# Heavy and light chain swaps on an antibody Fv against a lactococcin 972 family bacteriocin

The target is a lactococcin 972 family bacteriocin from Cellulomonadaceae, possibly one domain of it. The binder is an antibody Fv. Nothing here was measured: the structures, and the effects of each swap on binding, are computational predictions.

Target sequence: MVWGAAGAANATITSPGGGTWDSGASAKLVWSDYHHPSKTHRSSVVGEIYYTSDWTAPGLWSYAATYAKLSGNKAYWDVK

Starting design, heavy then light: VH: EVKLVESGGGLVKPGGSLKLSCAASGFTLSDYSMSWVRQTADKRLEWVASIFPKGLIDYSGSVKGRFTISRDIARNILYLQMSSLRSEDTAMYYCARGYRQRMELEHWGQGTLVTVSS VL: DVVVTQTPLSLPVSLGDQASISCRSSEVIVSENGQILLEWYLQKPGQSPKLLIYKASNRAPGVPDRFSGSGSGTDFTLKISRVEAEDLGVYYCFDSFNVEWKFGGGTKLEIK

Computed backbone of the complex, before any changes:
Amino acid sequence: MVWGAAGAANATITSPGGGTWDSGASAKLVWSDYHHPSKTHRSSVVGEIYYTSDWTAPGLWSYAATYAKLSGNKAYWDVK
Amino acid sequence: EVKLVESGGGLVKPGGSLKLSCAASGFTLSDYSMSWVRQTADKRLEWVASIFPKGLIDYSGSVKGRFTISRDIARNILYLQMSSLRSEDTAMYYCARGYRQRMELEHWGQGTLVTVSS
Amino acid sequence: DVVVTQTPLSLPVSLGDQASISCRSSEVIVSENGQILLEWYLQKPGQSPKLLIYKASNRAPGVPDRFSGSGSGTDFTLKISRVEAEDLGVYYCFDSFNVEWKFGGGTKLEIK
Repeated sequence: MVWGAAGAANATITSPGGGTWDSGASAKLVWSDYHHPSKTHRSSVVGEIYYTSDWTAPGLWSYAATYAKLSGNKAYWDVK
Repeated sequence: EVKLVESGGGLVKPGGSLKLSCAASGFTLSDYSMSWVRQTADKRLEWVASIFPKGLIDYSGSVKGRFTISRDIARNILYLQMSSLRSEDTAMYYCARGYRQRMELEHWGQGTLVTVSS
Repeated sequence: DVVVTQTPLSLPVSLGDQASISCRSSEVIVSENGQILLEWYLQKPGQSPKLLIYKASNRAPGVPDRFSGSGSGTDFTLKISRVEAEDLGVYYCFDSFNVEWKFGGGTKLEIK
């Protein structure tokens, strides 16, 4: 799943796929951090490069981050 | 309990080098953003450098090319290698833990003083 | 260049007063997903800085509800509804969004 331009809000954490997703971007970084209590999962980003985390065990956070580009940064989560 | 303890500060001459350490306990360094922030005698705070969980690094323009942030994950220690020191580098150096990929520096050490003077 | 300006530089108050501190950034602080990466810190005398507010308006754990942050774009405000002696010290805002991460110059909250 990915996010794009949204209205001005302070919401950063959602519960997609039954987990907890902390994603965002600044002028320096784009990130996707994801936690699932019971399922193997991973996270991915598109910024200056495309980066995907390793598959991560339930109960641990997966991390993905790279240097941000000016626009079109994307963040993803995935659950097995 | 999260704890950060800086060490390695001292008096050094201009052009010299110094390596700061920050011993961390109560968390795994690679799970959080880690930063060095310095405070000069006039109480101004300046961000110096950060390393993020994936190992991405960024430096303020004032120190880029002279300072190197690094970490030893196995020992849970953050470092700042300082080279080509100048008088304007004189400051209290704090180690701080942010929130993963963001600053939000919730935990700070007590600092270590670096004085650059002839 | 990113410039972060705090006003006032010194804010004398009586205990129990409301206090208001302004932070202005030369660059807009809004991420692609709507986050406002603007933080407030307090440094009490002889102590390290402590996080008070993150994302412009969220209180850090343990911060009393008399502290509130607001603002968007380039203009941000920290308010203290009833100043207590433990609130004295220097307040800093921090732009952690833009290409240059900058603290404001600080605002000293002190007793008249």

Numbering runs sequentially along each chain. In the starting model, heavy L56 in CDR-H2 lay across target L29, A65, T66 and Y67, while heavy D58 formed a salt bridge with target K28. In CDR-H3, heavy R100 packed against target D33, W61 and Y63, heavy Q101 hydrogen-bonded to D33, and heavy R102 paired with D22. The light chain covered the neighboring surface. Its E32 reached target W3, G72 and N73, and the backbones of G34 and F97 paired with those of target A9 and A27.

## Light F97I

Light F97 sits in CDR-L3, where its ring packed on target S26 and its backbone paired with that of A27. The swap put a smaller, still greasy side chain there. This variant ranked level with the starting design, which stayed the current lead. I97 kept both contacts, probably because the backbone pairing does not depend on the ring and isoleucine is still large enough to cover S26.

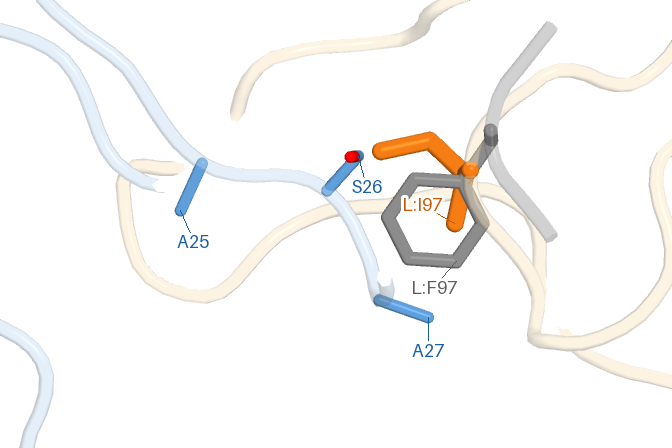
Light F97I, with the old side chain in gray, the new one in orange and target residues A25, S26 and A27 in blue. Throughout, dashed lines are the polar contacts of just the one model drawn; the description keeps to bonds found in a majority of the models.

## Heavy L56V

Heavy L56 in CDR-H2 packed on target L29, A65, T66 and Y67. Valine is also hydrophobic, but shorter. The variant ranked lower than the starting design, so L56 stayed. V56 still touched L29 and Y67 but no longer reached A65 or T66, and the smaller side chain likely covered too little of this patch.

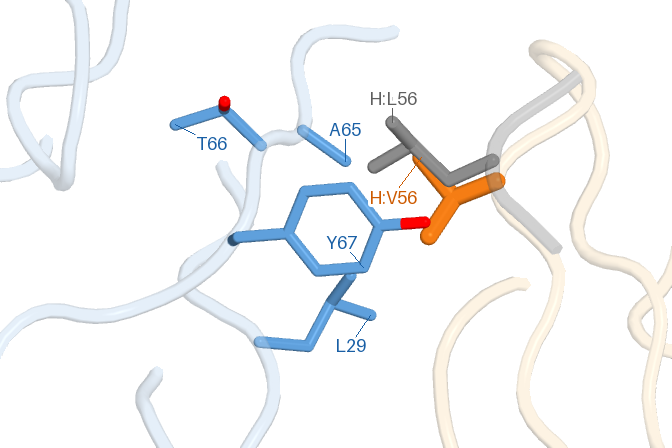
Heavy L56V beside target residues L29, A65, T66 and Y67.

## Heavy Q101T

Heavy Q101 in CDR-H3 packed on target W31 and D33 and hydrogen-bonded to D33. Threonine is shorter but still carries a hydrogen-bonding group. This variant ranked higher and became the current lead. T101 kept the D33 hydrogen bond and the packing on W31. Nearby, heavy D58 picked up a hydrogen bond to Y67, while light E32 lost its hydrogen bonds to G72 and N73. A compact polar side chain seems to suit this spot, though the mixed changes elsewhere leave the gain only partly explained.

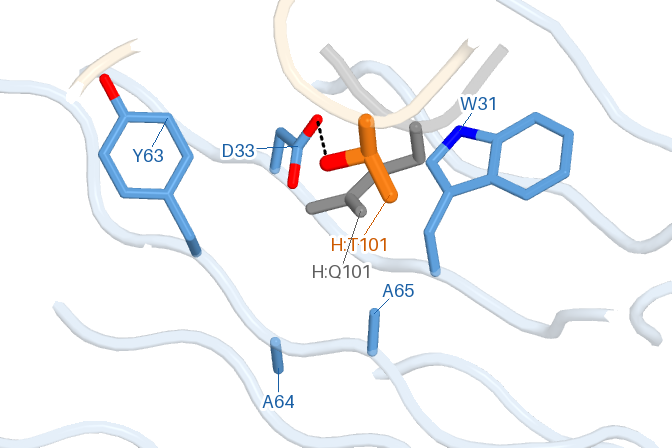
Heavy Q101T with target residues W31, D33, Y63, A64 and A65.

## Heavy D58W + heavy R102F + light Q35F

All three swaps brought in large aromatics. In the current lead, heavy D58 held a salt bridge with target K28 and touched Y67, heavy R102 held one with D22 and packed on W31, and light Q35 packed on W31. The variant ranked far lower and was dropped. The model found no dependable placement for it, so its new contacts can't be read. Losing two charges that faced opposite charges on the target is a plausible cause, but the three swaps were not separated.

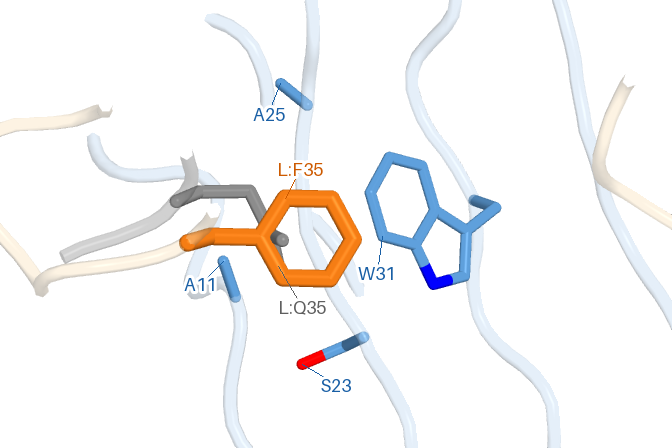
Light Q35F near target residues A11, S23, A25 and W31.

## Heavy L29F + heavy K54N + light F97Q

Heavy L29 in CDR-H1 had no lasting contact with the target. Heavy K54 in CDR-H2 packed on target Y63, and light F97 packed on S26 and A27 while its backbone paired with A27. Together, the three swaps ranked far higher, and all were carried into the new current lead. N54 packed on Y51, Y63 and A65, and its side chain hydrogen-bonded to the backbone of A65. Q97 gave up the packing but kept the backbone pairing, and F29 still touched nothing. The short, polar asparagine may fit this pocket better than a long charged lysine, although no variant isolated it.

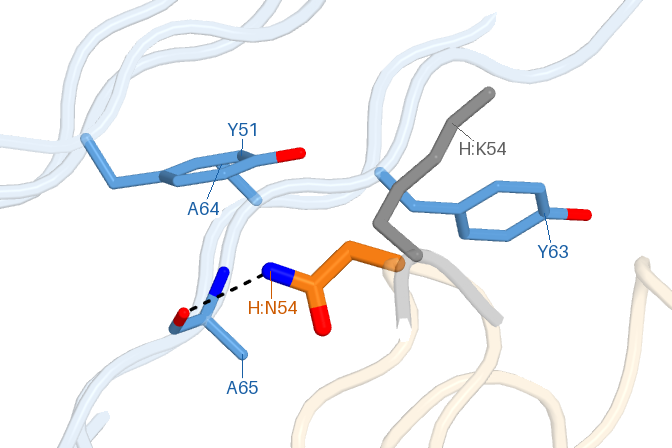
Heavy K54N with target residues Y51, Y63, A64 and A65.

## Heavy P53S + heavy R102K + light V30L

Heavy P53 packed on target Y63, and heavy R102 paired with D22 and packed on W31. Light V30 in CDR-L1 had no steady contact. This variant ranked far lower, and the current lead was unchanged. Yet S53 still packed on Y63, while K102 kept its D22 salt bridge, added one with D33 and stayed on W31. The backbone hydrogen bond from heavy T101 to D33 disappeared, but that hardly accounts for so large a drop. The contacts leave this result unexplained.

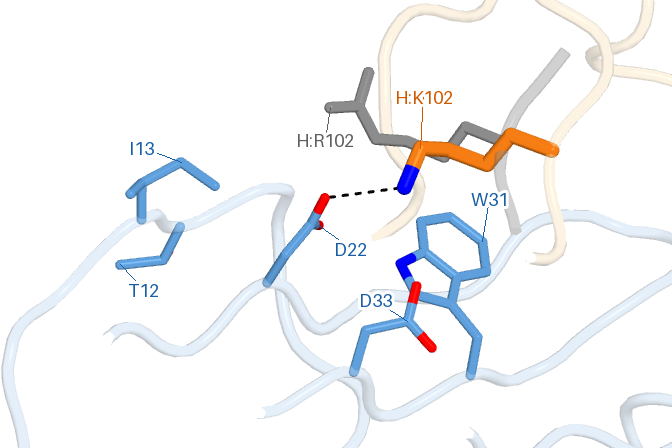
Heavy R102K with target residues T12, I13, D22, W31 and D33.

## Heavy T101H

Heavy T101 packed on target W31 and hydrogen-bonded to D33 through both its side chain and its backbone. Histidine put a ring in its place. On its own, this swap ranked far lower, and T101 was kept. H101 still packed on W31, added A65 and held a side-chain hydrogen bond to D33, but the backbone one was gone. Light W101 also let go of target L29. The bulkier ring probably disturbed a close fit.

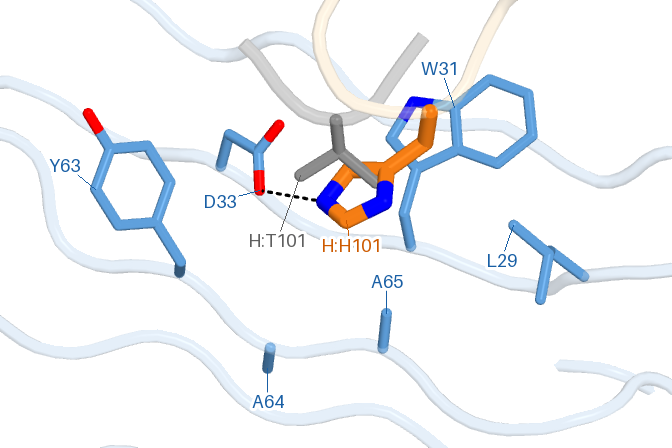
Heavy T101H with target residues L29, W31, D33, Y63, A64 and A65.

## Heavy D31V + light G34L + light S96R

Heavy D31 in CDR-H1 packed on target Y63 and hydrogen-bonded to it through side chain and backbone. Light G34 paired with the backbone of A9, and light S96 only grazed S26. The variant ranked about even, and the current lead was retained. V31 kept just the backbone hydrogen bond, L34 kept its pairing and added packing on A25 and S26, and R96 did no more than S96 had. The added hydrophobic contact from L34 may have offset what V31 lost.

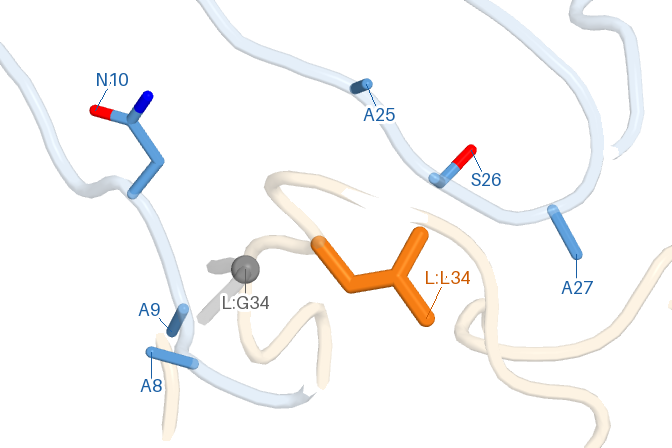
Light G34L with target residues A8, A9, N10, A25, S26 and A27.

## Heavy N54W + heavy D58I + light Q97Y

Heavy N54 packed on target Y51, Y63 and A65 and hydrogen-bonded to the backbone of A65. Heavy D58 held its salt bridge with K28 and packed on Y67, and light Q97 paired with A27 through its backbone. This variant ranked far lower, with no trustworthy pose to read, so nothing carried over. Tryptophan is much larger than asparagine and isoleucine cannot pair with a lysine; either could have contributed.

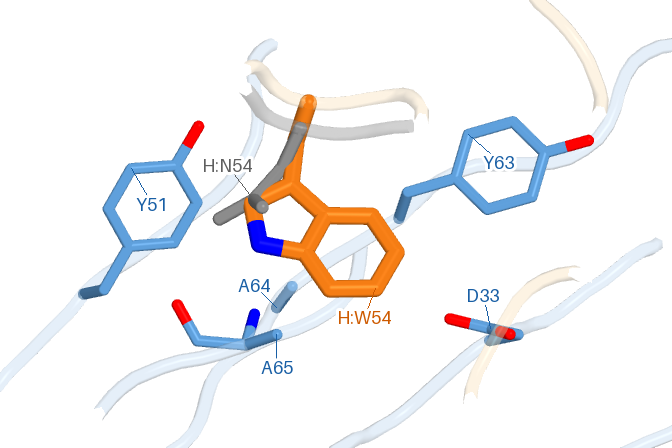
Heavy N54W laid onto the earlier design's pose, with target residues D33, Y51, Y63, A64 and A65.

## Heavy N54K + heavy Y99D + light Q97Y

Here N54 returned to the starting lysine, heavy Y99, which had only brushed target D22, became an acid, and light Q97 again became tyrosine. The variant ranked far lower than the current lead, which stood. K54 touched only Y63, losing Y51, A65 and the hydrogen bond. D99 made no lasting contact. Y97 gained packing on S26 and A27, and that did not rescue the design. The lost N54 contacts are a likely contributor, not a proven one.

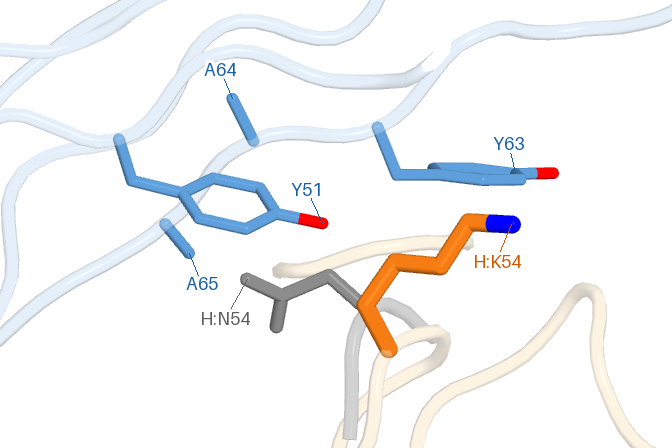
Heavy N54K with target residues Y51, Y63, A64 and A65.

## Heavy D58N + light S31L + light G34A

Heavy D58 held the K28 salt bridge and packed on target Y67. Light S31 only skimmed A9 and A25, and light G34 paired with A9. The result was a near tie, and the current lead stayed put. N58, lacking the charge, merely packed on K28, and A34 lost the A9 pairing. L31, however, packed on A25, S26, A27 and L70. That new hydrophobic contact may have compensated for the missing salt bridge.

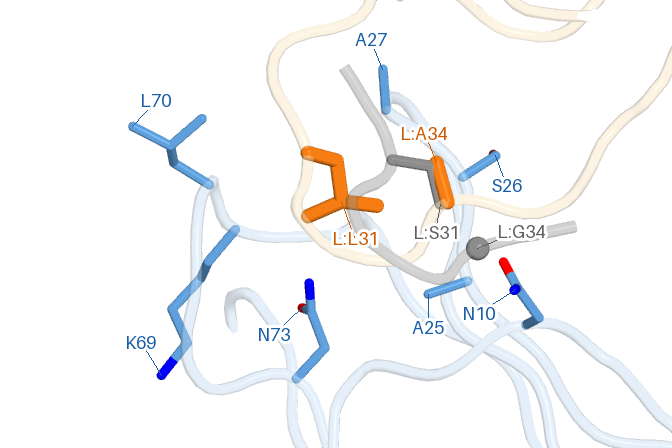
Light S31L and light G34A with target residues N10, A25, S26, A27, K69, L70 and N73.

## Heavy R100I + light N33T + light W101Q

Heavy R100 held a salt bridge with target D22 and packed on W61 and Y63. Light N33 packed on N10 and paired with its backbone, and light W101 packed on K28 and L29. The variant ranked far lower and was set aside. I100 packed on D33, W61 and Y63 but could not replace the charge pairing. T33 barely met A8, and Q101 in the light chain touched nothing steadily. Losing contacts at all three positions fits the drop, without showing which mattered most.

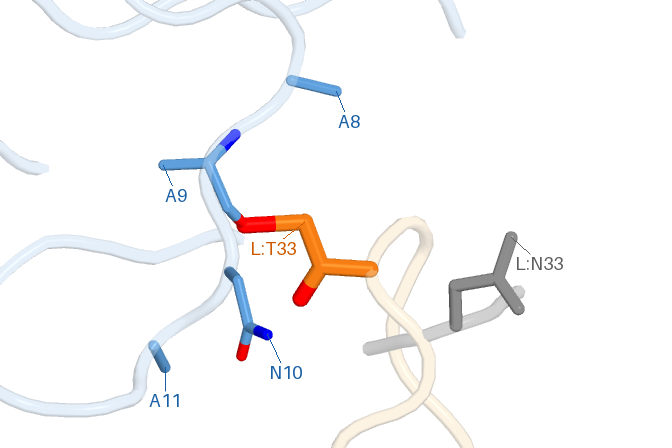
Light N33T with target residues A8, A9, N10 and A11.

## Heavy M103I

Heavy M103, late in CDR-H3, had no steady contact with the target in the current lead. Isoleucine is a similar hydrophobic residue with a branched shape. The swap made no real difference in rank, and M103 stayed. I103 made no steady contact either, which probably explains the tie.

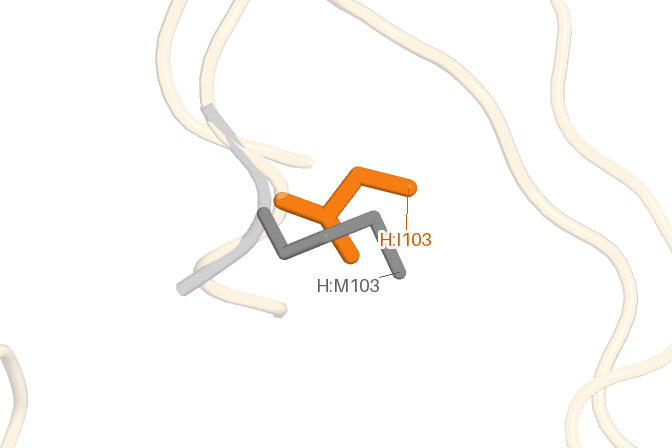
Heavy M103I, with no target residue close enough to be drawn.

## Heavy G98S + heavy Y99P + light K55T

Heavy G98 and light K55 had no steady target contact, and heavy Y99 only brushed D22. This variant ranked higher, and all three swaps joined the current lead. None of the new residues touched the target steadily. Instead, heavy R100 gained packing on D22 and D33, and heavy R102 packed on D22 while leaving W31. Proline's rigidity may have helped settle the loop that carries these arginines, but the swaps were not tested apart.

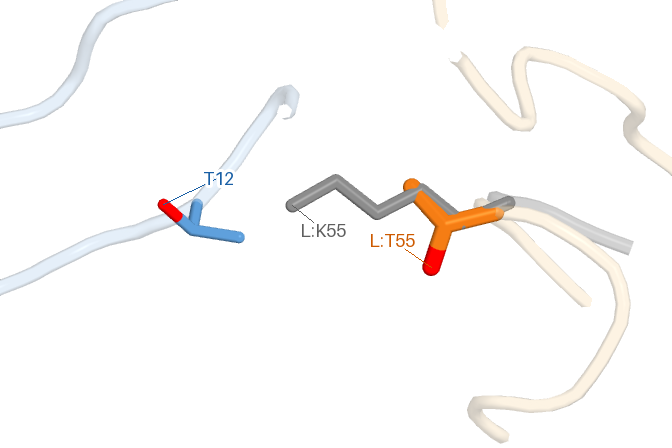
Light K55T near target residue T12.

## Heavy L56Y + heavy I57L + light S31F

Heavy L56 packed on target A65, T66 and Y67, heavy I57 hydrogen-bonded to Y67 through its backbone, and light S31 scarcely met A25. The variant ranked far lower, so all three original residues were kept. No reliable pose emerged, leaving the new contacts unknown. Tyrosine's extra bulk and polarity may have suited the L56 patch poorly, but the other swaps could share the blame.

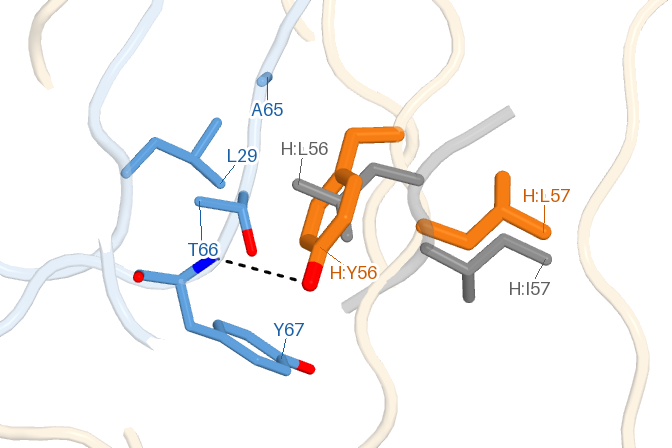
Heavy L56Y and heavy I57L with target residues L29, A65, T66 and Y67.

## The final design

The best design overall was the G98S + Y99P + K55T variant, which also carried heavy L29F, K54N and Q101T and light F97Q. It ranked far higher than the starting design, with a confidently predicted interface.

Final design, heavy then light: VH: EVKLVESGGGLVKPGGSLKLSCAASGFTFSDYSMSWVRQTADKRLEWVASIFPNGLIDYSGSVKGRFTISRDIARNILYLQMSSLRSEDTAMYYCARSPRTRMELEHWGQGTLVTVSS VL: DVVVTQTPLSLPVSLGDQASISCRSSEVIVSENGQILLEWYLQKPGQSPKLLIYTASNRAPGVPDRFSGSGSGTDFTLKISRVEAEDLGVYYCFDSQNVEWKFGGGTKLEIK

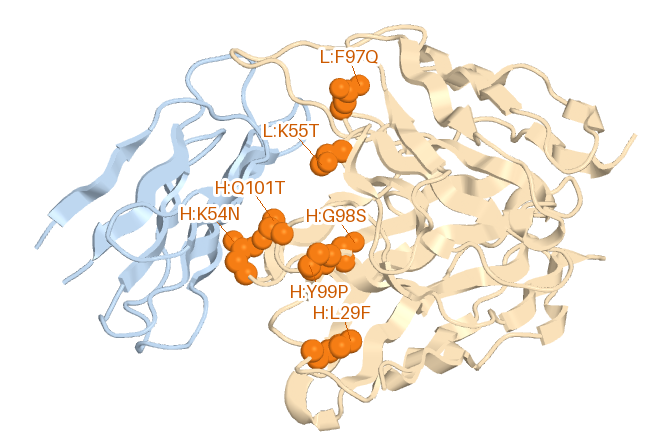
The whole final complex, with the target in pale blue, the binder in pale orange and the side chains that differ from the start as orange spheres.

## What this target wants from a binder

The clearest lessons come from swaps tested alone. At heavy 101, the predictions favored a small polar threonine beside target W31 and D33 over glutamine, and strongly over histidine. At heavy 56, they favored leucine over the shorter valine on the A65, T66 and Y67 patch; tyrosine also failed there, but in company. Light 97 tolerated isoleucine, and heavy 103 did too.

Other lessons carry more doubt because edits came together. Heavy 54 looked best as asparagine, contacting Y51, Y63 and A65, while lysine and tryptophan both appeared in variants that ranked far lower. Arginines at heavy 100 and 102 suit the acidic D22, yet lysine at 102 kept the charge in a variant that still fell, so charge alone may not be enough. An acid at heavy 58 matches K28, though asparagine there appeared in a near tie.

On the light chain, position 97 mainly offers its backbone to A27: glutamine sat in the best design, while tyrosine appeared only in poor variants. W101 covers K28 and L29 and looks worth keeping. Leucine at 31 or 34 can add contact near A25 and S26, without a predicted gain in rank.

Overall, the predictions favor compact polar residues at heavy 54 and 101, leucine at heavy 56, and basic residues facing D22. They advise caution with bulky aromatics in the heavy-chain center and with giving up several charged contacts at once.